# Side-chain preferences of a minibinder directed at MsrB

The target is the bacterial peptide methionine sulfoxide reductase MsrB, with the sequence: MSEHLSPSGHDLTPLTDQEKQQRAAALTPEEQRILLNQGTEPPFCGGLLDNKEDGVYHCKLCDLPLFHSATKFESGTGWPSFYQPVDDTHIRRLEDHSHGMIRTEIRCARCDGHLGHVFPDGPPPTGERHCLNSASLVFKVG

The starting design is a minibinder of 75 residues: NMKKEDFIEKMNNLFMAILGPVPSKETVKELREFAKREGLKELEDLLDELEKHPEKHKELHKKIYKAYVKFLKSQ

Co-folded model of the target and the binder:
Amino acid sequence: MSEHLSPSGHDLTPLTDQEKQQRAAALTPEEQRILLNQGTEPPFCGGLLDNKEDGVYHCKLCDLPLFHSATKFESGTGWPSFYQPVDDTHIRRLEDHSHGMIRTEIRCARCDGHLGHVFPDGPPPTGERHCLNSASLVFKVG
Amino acid sequence: NMKKEDFIEKMNNLFMAILGPVPSKETVKELREFAKREGLKELEDLLDELEKHPEKHKELHKKIYKAYVKFLKSQ
Repeated sequence: MSEHLSPSGHDLTPLTDQEKQQRAAALTPEEQRILLNQGTEPPFCGGLLDNKEDGVYHCKLCDLPLFHSATKFESGTGWPSFYQPVDDTHIRRLEDHSHGMIRTEIRCARCDGHLGHVFPDGPPPTGERHCLNSASLVFKVG
Repeated sequence: NMKKEDFIEKMNNLFMAILGPVPSKETVKELREFAKREGLKELEDLLDELEKHPEKHKELHKKIYKAYVKFLKSQ
């Protein structure tokens, strides 16, 4: 249990299926489609795309902190984009062969909720673009 | 036959990738066939060009994106 603390001090113990289902009941159908069924929201429709406030983006399903506003950048894609997570261990990377492409899906490490994809076309220092669905995130000031 | 929901999902995923990983010819063909069935002429023509000339995907990106947003607004 506590043996899975991230370097930043967050508990990464996976949610049980029951806990995940209980939290999912509070999601809208679109949020469920994205977080639970690997959907992708349309471009330029997400509520967090234009957010410029200082703070932290958390997983909407389990509240794990994922991305700090300081790493957010303007990618021009229509989705919130970050070059680095708050803690690399908070993000799971999976090979994704869907839609006739080979990509890297990113998921929340604690609840396995779908977040989006990471691409190698991002800015320094990482060269990575973590491209997120707003529907998978909740923003907290500060 | 591809359903509207599947078309939208595939197009969203292609634009998130900035068409960077070039989709398979099979995927582009399916998208073009949907566009043809639904009378989306501009999308059909652009997807036909992409299918025939996948090396042009970066120069076609903005045009396909603009036509796709127009389609989304009509839904």

The site on MsrB consists largely of loops, with strands contributing residues such as R103, F119, R129 and C131. The binder meets it mainly through helix 1. There, binder E9 forms a salt bridge with target R33, while K10, N12 and N13 make hydrogen bonds to a polar patch comprising target T40, H99 and R103. Further along, binder F15, M16 and A17 cover a hydrophobic surface around target W79 and F119. The following binder loop lies beside target G100 and M101, and Y65 of binder helix 4 rests against target P43 and F44.

Each step below mutates the best design so far, the incumbent, and is judged against it. All structures and binding effects are computed estimates that only experiment could confirm.

## 1. K10S

With K10S in this binder, predicted binding to the target rises sharply. The lysine in helix 1 both lies against target H99 and hydrogen-bonds to it, whereas serine keeps just the hydrogen bond. A short, neutral side chain may supply that bond without the cost of immobilizing a long, charged one. The K10S variant becomes the incumbent.

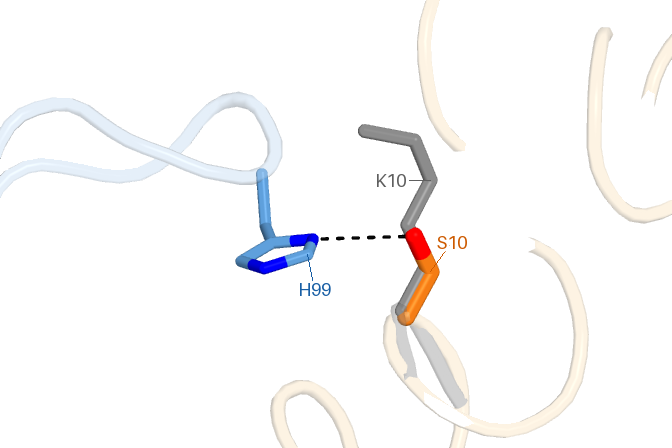
Binder mutation K10S beside target H99, with the old side chain in gray, the new one in orange and the target in blue. Here and below, any dashes link polar atoms that lie close in one sampled model; a bond that most other predictions lack is treated as absent in the text.

## 2. G20A

The G20A variant's computed affinity appears far lower than the incumbent's. G20, in the loop after helix 1, has no persistent contact with the target, while alanine reaches target F119. The added contact does not explain the loss, but glycine may permit a backbone conformation that alanine strains in this loop sequence. The incumbent is retained.

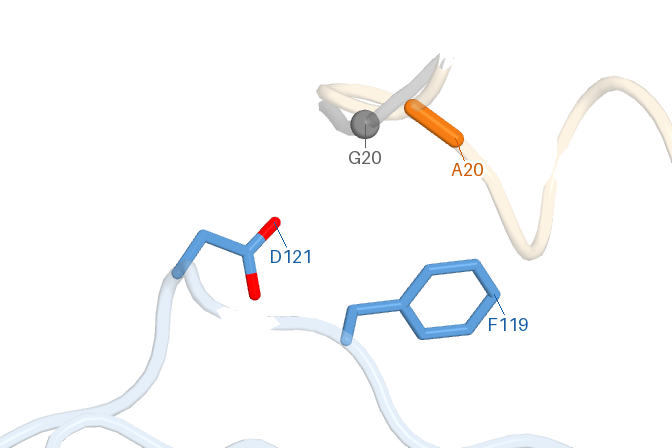
G20A in the binder, with target F119 and D121.

## 3. M16R/S24N

The M16R/S24N variant is predicted to bind much worse. Binder M16 sits against target W79, F119 and C131, and its backbone hydrogen-bonds to R129. Arginine preserves these interactions, touches target H117, and adds hydrogen bonds to N133 and the C131 backbone. In the binder loop, N24 keeps serine's backbone bond to target G100 and also leans on that residue. Burying a charge among hydrophobic groups plausibly outweighs the new bonds, although neither mutation is tested alone. Both are discarded.

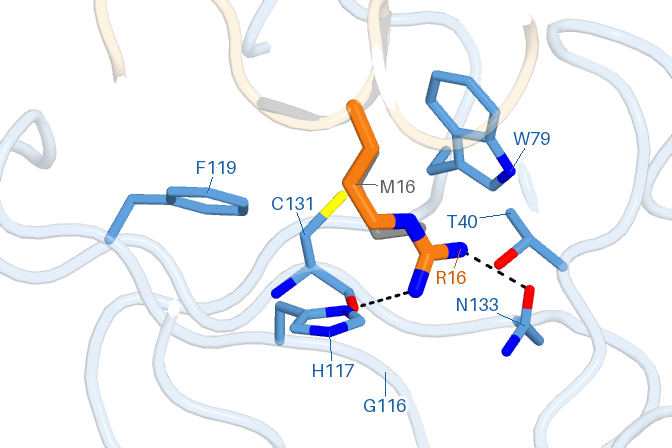
M16R in the binder, among target residues including W79, H117, F119, C131 and N133.

## 4. S10D

If S10D is introduced, modelled binding falls steeply. Aspartate hydrogen-bonds to target H99 as serine does, but the surroundings shift: binder T27 leaves H99, binder E9 meets it, and binder L19 touches target D121. A carboxylate next to E9 may be electrostatically unfavorable or costly to desolvate, so the hydrogen bond alone seems insufficient. Serine stays.

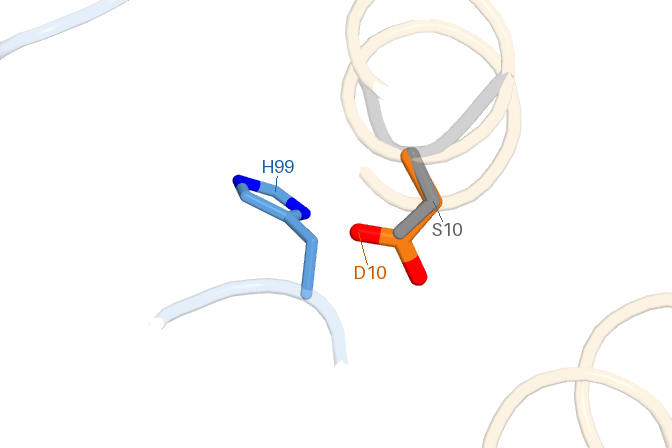
S10D in the binder, next to target H99.

## 5. N13L

Compared with the incumbent, N13L seems to have a much lower predicted affinity. Binder N13 lies at the center of the polar patch, hydrogen-bonding to target T40, H99 and R103. The leucine variant cannot be placed reliably on the target, so its contacts are unknown. Leucine is similar in size but lacks the amide, which points to the lost hydrogen bonds as the likely cause. N13 is kept.

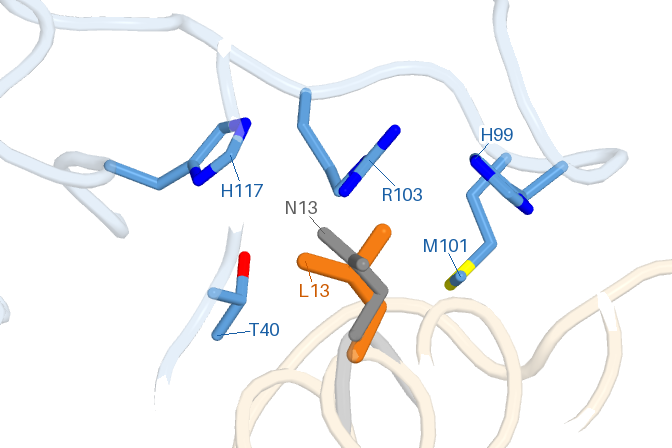
N13L in the binder, with target residues including T40, H99 and R103.

## 6. N12L/M16Y

The N12L/M16Y variant is expected to bind far less well. In the incumbent, N12 hydrogen-bonds to the backbone of target T40 and touches P42, while M16 occupies the hydrophobic surface. No dependable binding geometry emerges for the variant. Leucine cannot make the side-chain bond, and a rigid tyrosine ring may not fit where methionine does, but the two effects cannot be separated. Neither mutation is carried forward.

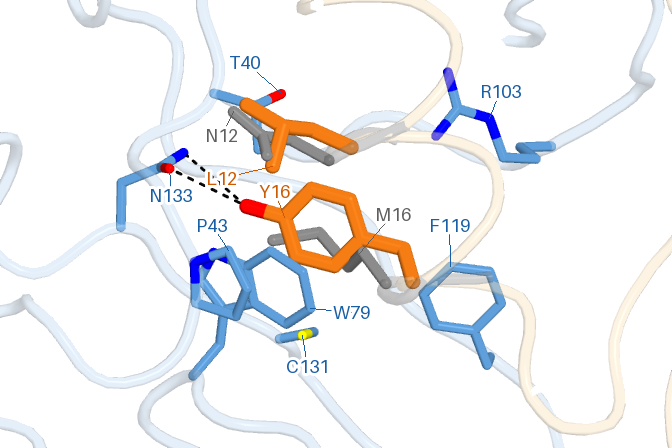
N12L/M16Y in the binder, with target residues including T40, W79, F119 and C131.

## 7. N12S

When N12S is made, predicted binding drops substantially. Serine touches target W79 but gives up asparagine's hydrogen bond to the T40 backbone and its packing against T40 and P42. At target P43, binder L72 replaces Y65 as a contact. Serine is presumably too short to reach the same backbone partner, so polarity alone does not suffice here. The incumbent stands.

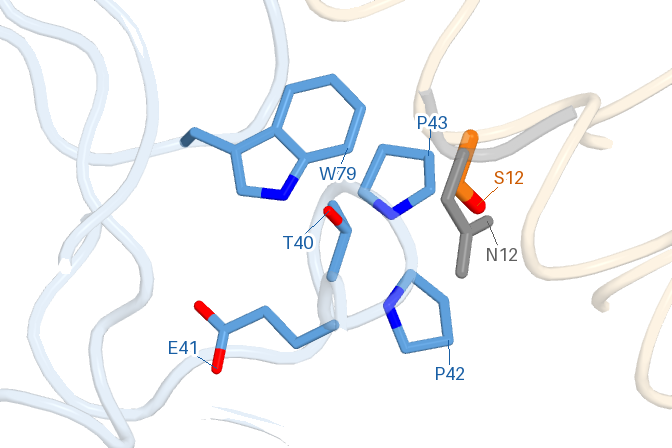
N12S in the binder, with target T40, E41, P42, P43 and W79.

## 8. L19A

The modelled affinity of L19A appears lower than that of the incumbent. L19, in the binder loop, has no stable partner on the target, whereas alanine contacts target D121. Binder P21 also gains target R103, and binder T27 hydrogen-bonds to the backbone of target G100. These gains leave the decline unexplained, though leucine might help support the binder's own loop. L19 remains.

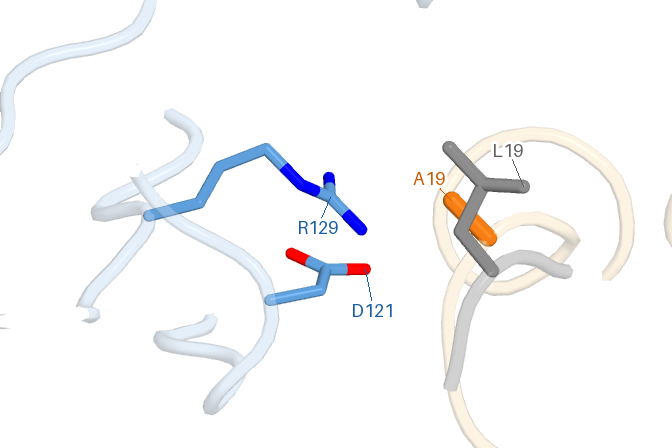
L19A in the binder, with target D121 and R129.

## 9. S10H/N13Q

By prediction, S10H/N13Q probably binds worse. Binder H10 keeps the hydrogen bond to target H99 and adds packing there, while binder T27 loses its contact with H99. Binder Q13 still bonds to target T40 and R103, but exchanges the bond to H99 for one to the Q38 backbone. The longer amide may distort the polar network, or the histidine may crowd it. The pair is set aside.

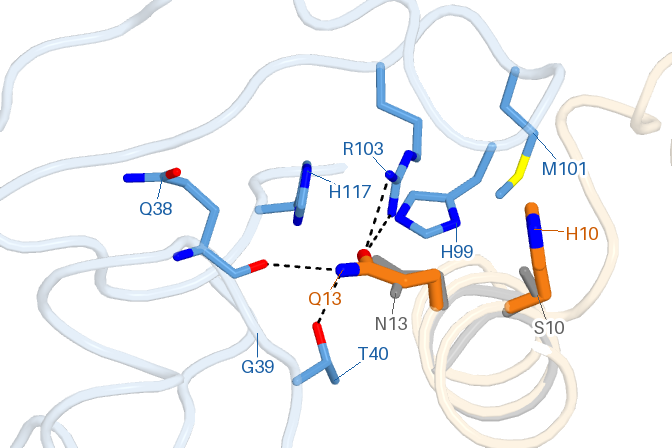
S10H/N13Q in the binder, with target residues including Q38, T40, H99 and R103.

## 10. A17L

With A17L in place, computed binding goes down markedly. The methyl group of binder A17 rests against target F119, and the leucine variant yields no trustworthy arrangement of the complex. The helix probably approaches the target too closely here to admit a larger side chain, even a hydrophobic one. Alanine is retained.

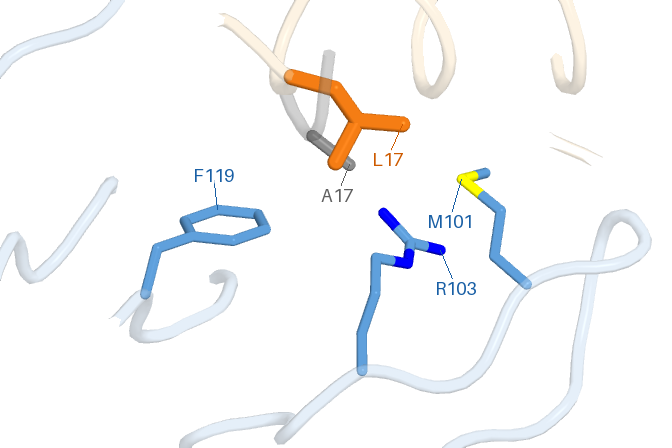
A17L in the binder, with target M101, R103 and F119.

## 11. N12A/A17Y

The predicted affinity of N12A/A17Y seems to lie far below the incumbent's. The pair removes the amide that bonds to the target T40 backbone and puts a large ring where alanine meets target F119. The resulting complex is too uncertain for contacts to be assigned. Steps 7 and 10 suggest that either change could be harmful, and neither is kept.

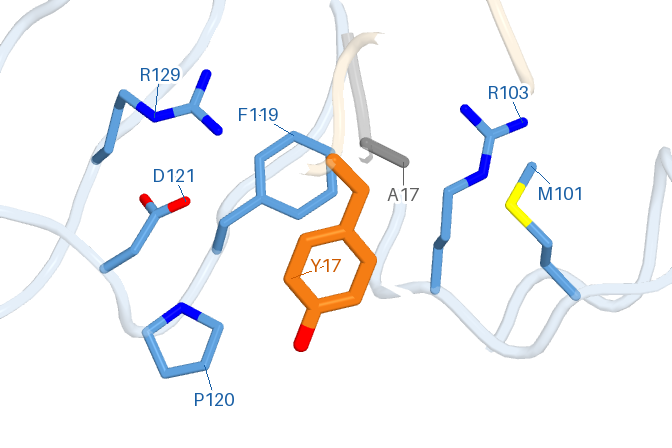
A17Y in the binder, with target residues including M101, R103 and F119.

## 12. M16V

The M16V variant is computed to bind much more weakly. Valine retains methionine's contacts with target W79, F119 and C131 and the backbone bond to R129, while binder L19 gains target D121. The list of partners therefore does not account for the loss. A short, β-branched side chain may fill the space less completely, and it is also less favorable in a helix. M16 stays.

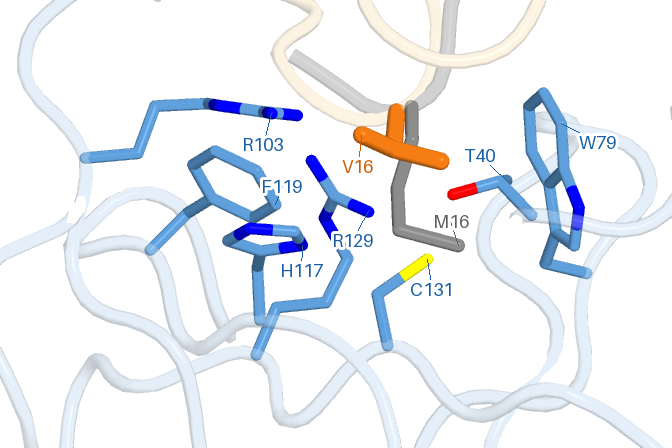
M16V in the binder, with target residues including W79, F119, R129 and C131.

## 13. G20A/P21V

If G20A/P21V is made, predicted binding rises greatly. Binder A20 contacts target F119 and D121, where glycine has no lasting partner, and binder V21 keeps proline's contact with target M101 while adding F119. The loop thus extends the hydrophobic interface.

Step 2 tests G20A alone in the same incumbent and predicts a large loss, so P21V makes the difference when alanine is present. Removing the proline ring may free the backbone to accommodate alanine. Whether P21V would help on its own is untested. The double mutant becomes the incumbent, with K10S retained.

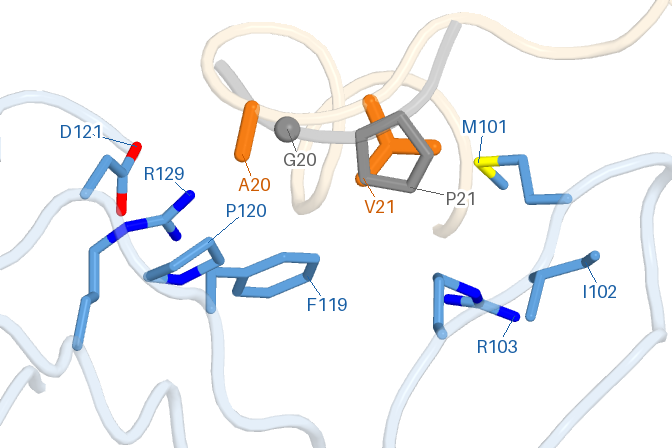
G20A/P21V in the binder, with target residues including M101, F119 and D121.

## 14. M16V

Against the new incumbent, M16V again appears to have a far lower modelled affinity. Valine still touches target W79, F119 and C131, and the backbone bond to R129 persists. The same result with two different loop sequences supports the inference that this position benefits from methionine's length and flexibility. The mutation is dropped.

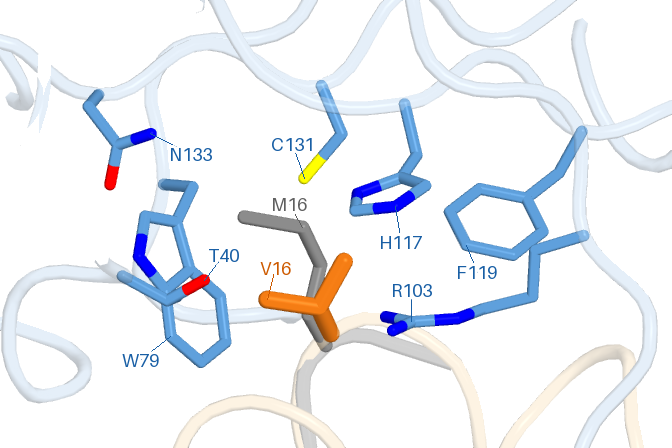
M16V in the binder, with target residues including W79, H117, F119 and C131.

## 15. A17Y/Y65L

The A17Y/Y65L variant is expected to bind far worse. Binder A17 now touches target M101 and F119, and tyrosine adds R103. Around it, however, binder S10 loses its bond to target H99, V21 loses target F119, and P23 loses target M101. In helix 4, L65 keeps tyrosine's contacts with target P43 and F44. The pattern suggests that bulk at position 17 displaces its neighbors, although Y65L may contribute. The incumbent is unchanged.

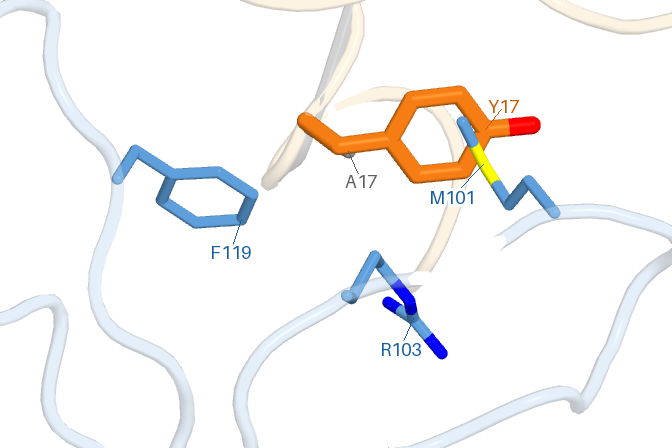
A17Y in the binder, with target M101, R103 and F119.

## 16. F15M

With F15M, predicted binding goes up. Phenylalanine in helix 1 touches target P43 and W79, whereas methionine touches only W79. Binder Y65 shifts from target P43 to T77, and binder P23 loses target M101. The contacts offer no clear explanation, but a flexible side chain may fit better against the tryptophan or let helix 4 settle differently. F15M is carried forward.

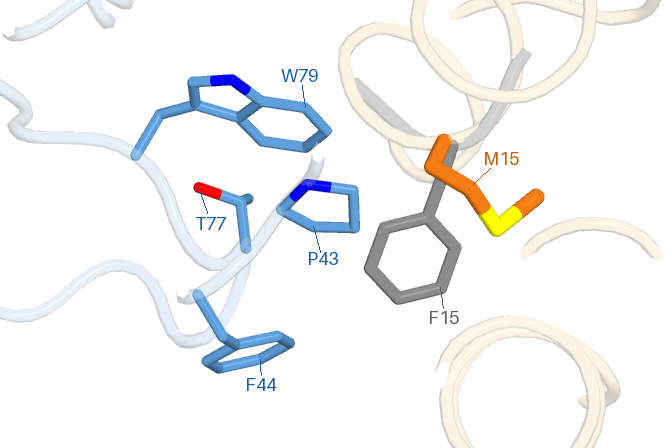
F15M in the binder, with target P43, F44, T77 and W79.

## The resulting design and the preferences of the site

The best design overall is K10S/F15M/G20A/P21V. It is predicted to bind far better than the starting design, and its interface is modelled with confidence.

Its sequence is: NMKKEDFIESMNNLMMAILAVVPSKETVKELREFAKREGLKELEDLLDELEKHPEKHKELHKKIYKAYVKFLKSQ

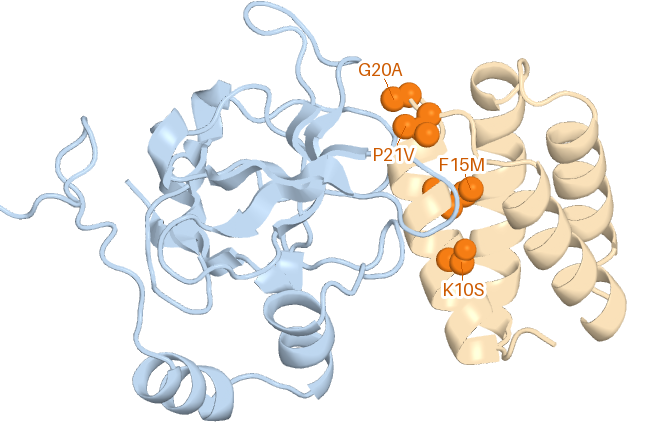
The final complex, with the target in pale blue, the binder in pale orange and the side chains of K10S/F15M/G20A/P21V as orange spheres.

The predictions favor a binder helix with a closely matched polar segment followed by a hydrophobic one. Asparagine is preferred at binder position 12, for the target T40 backbone, and at position 13, for target T40, H99 and R103. A small, neutral serine suits position 10, although it has no steady target contact in the final model. Flexible methionines suit positions 15 and 16 against target W79, with M16 also reaching F119 and C131, and position 17 favors alanine. In the binder loop, the favored sequence keeps L19 and pairs A20 with V21 over target F119. Binder E9 at target R33, S24 at G100, T27 at H99, Y65 at F44 and T77, and Y68 at P43 complete the interface, though none is varied alone.

The predictions argue against charge at position 10, loss of the amides at 12 and 13, valine and probably charged or aromatic residues at 16, bulk at 17, and alanine at 20 while proline remains at 21.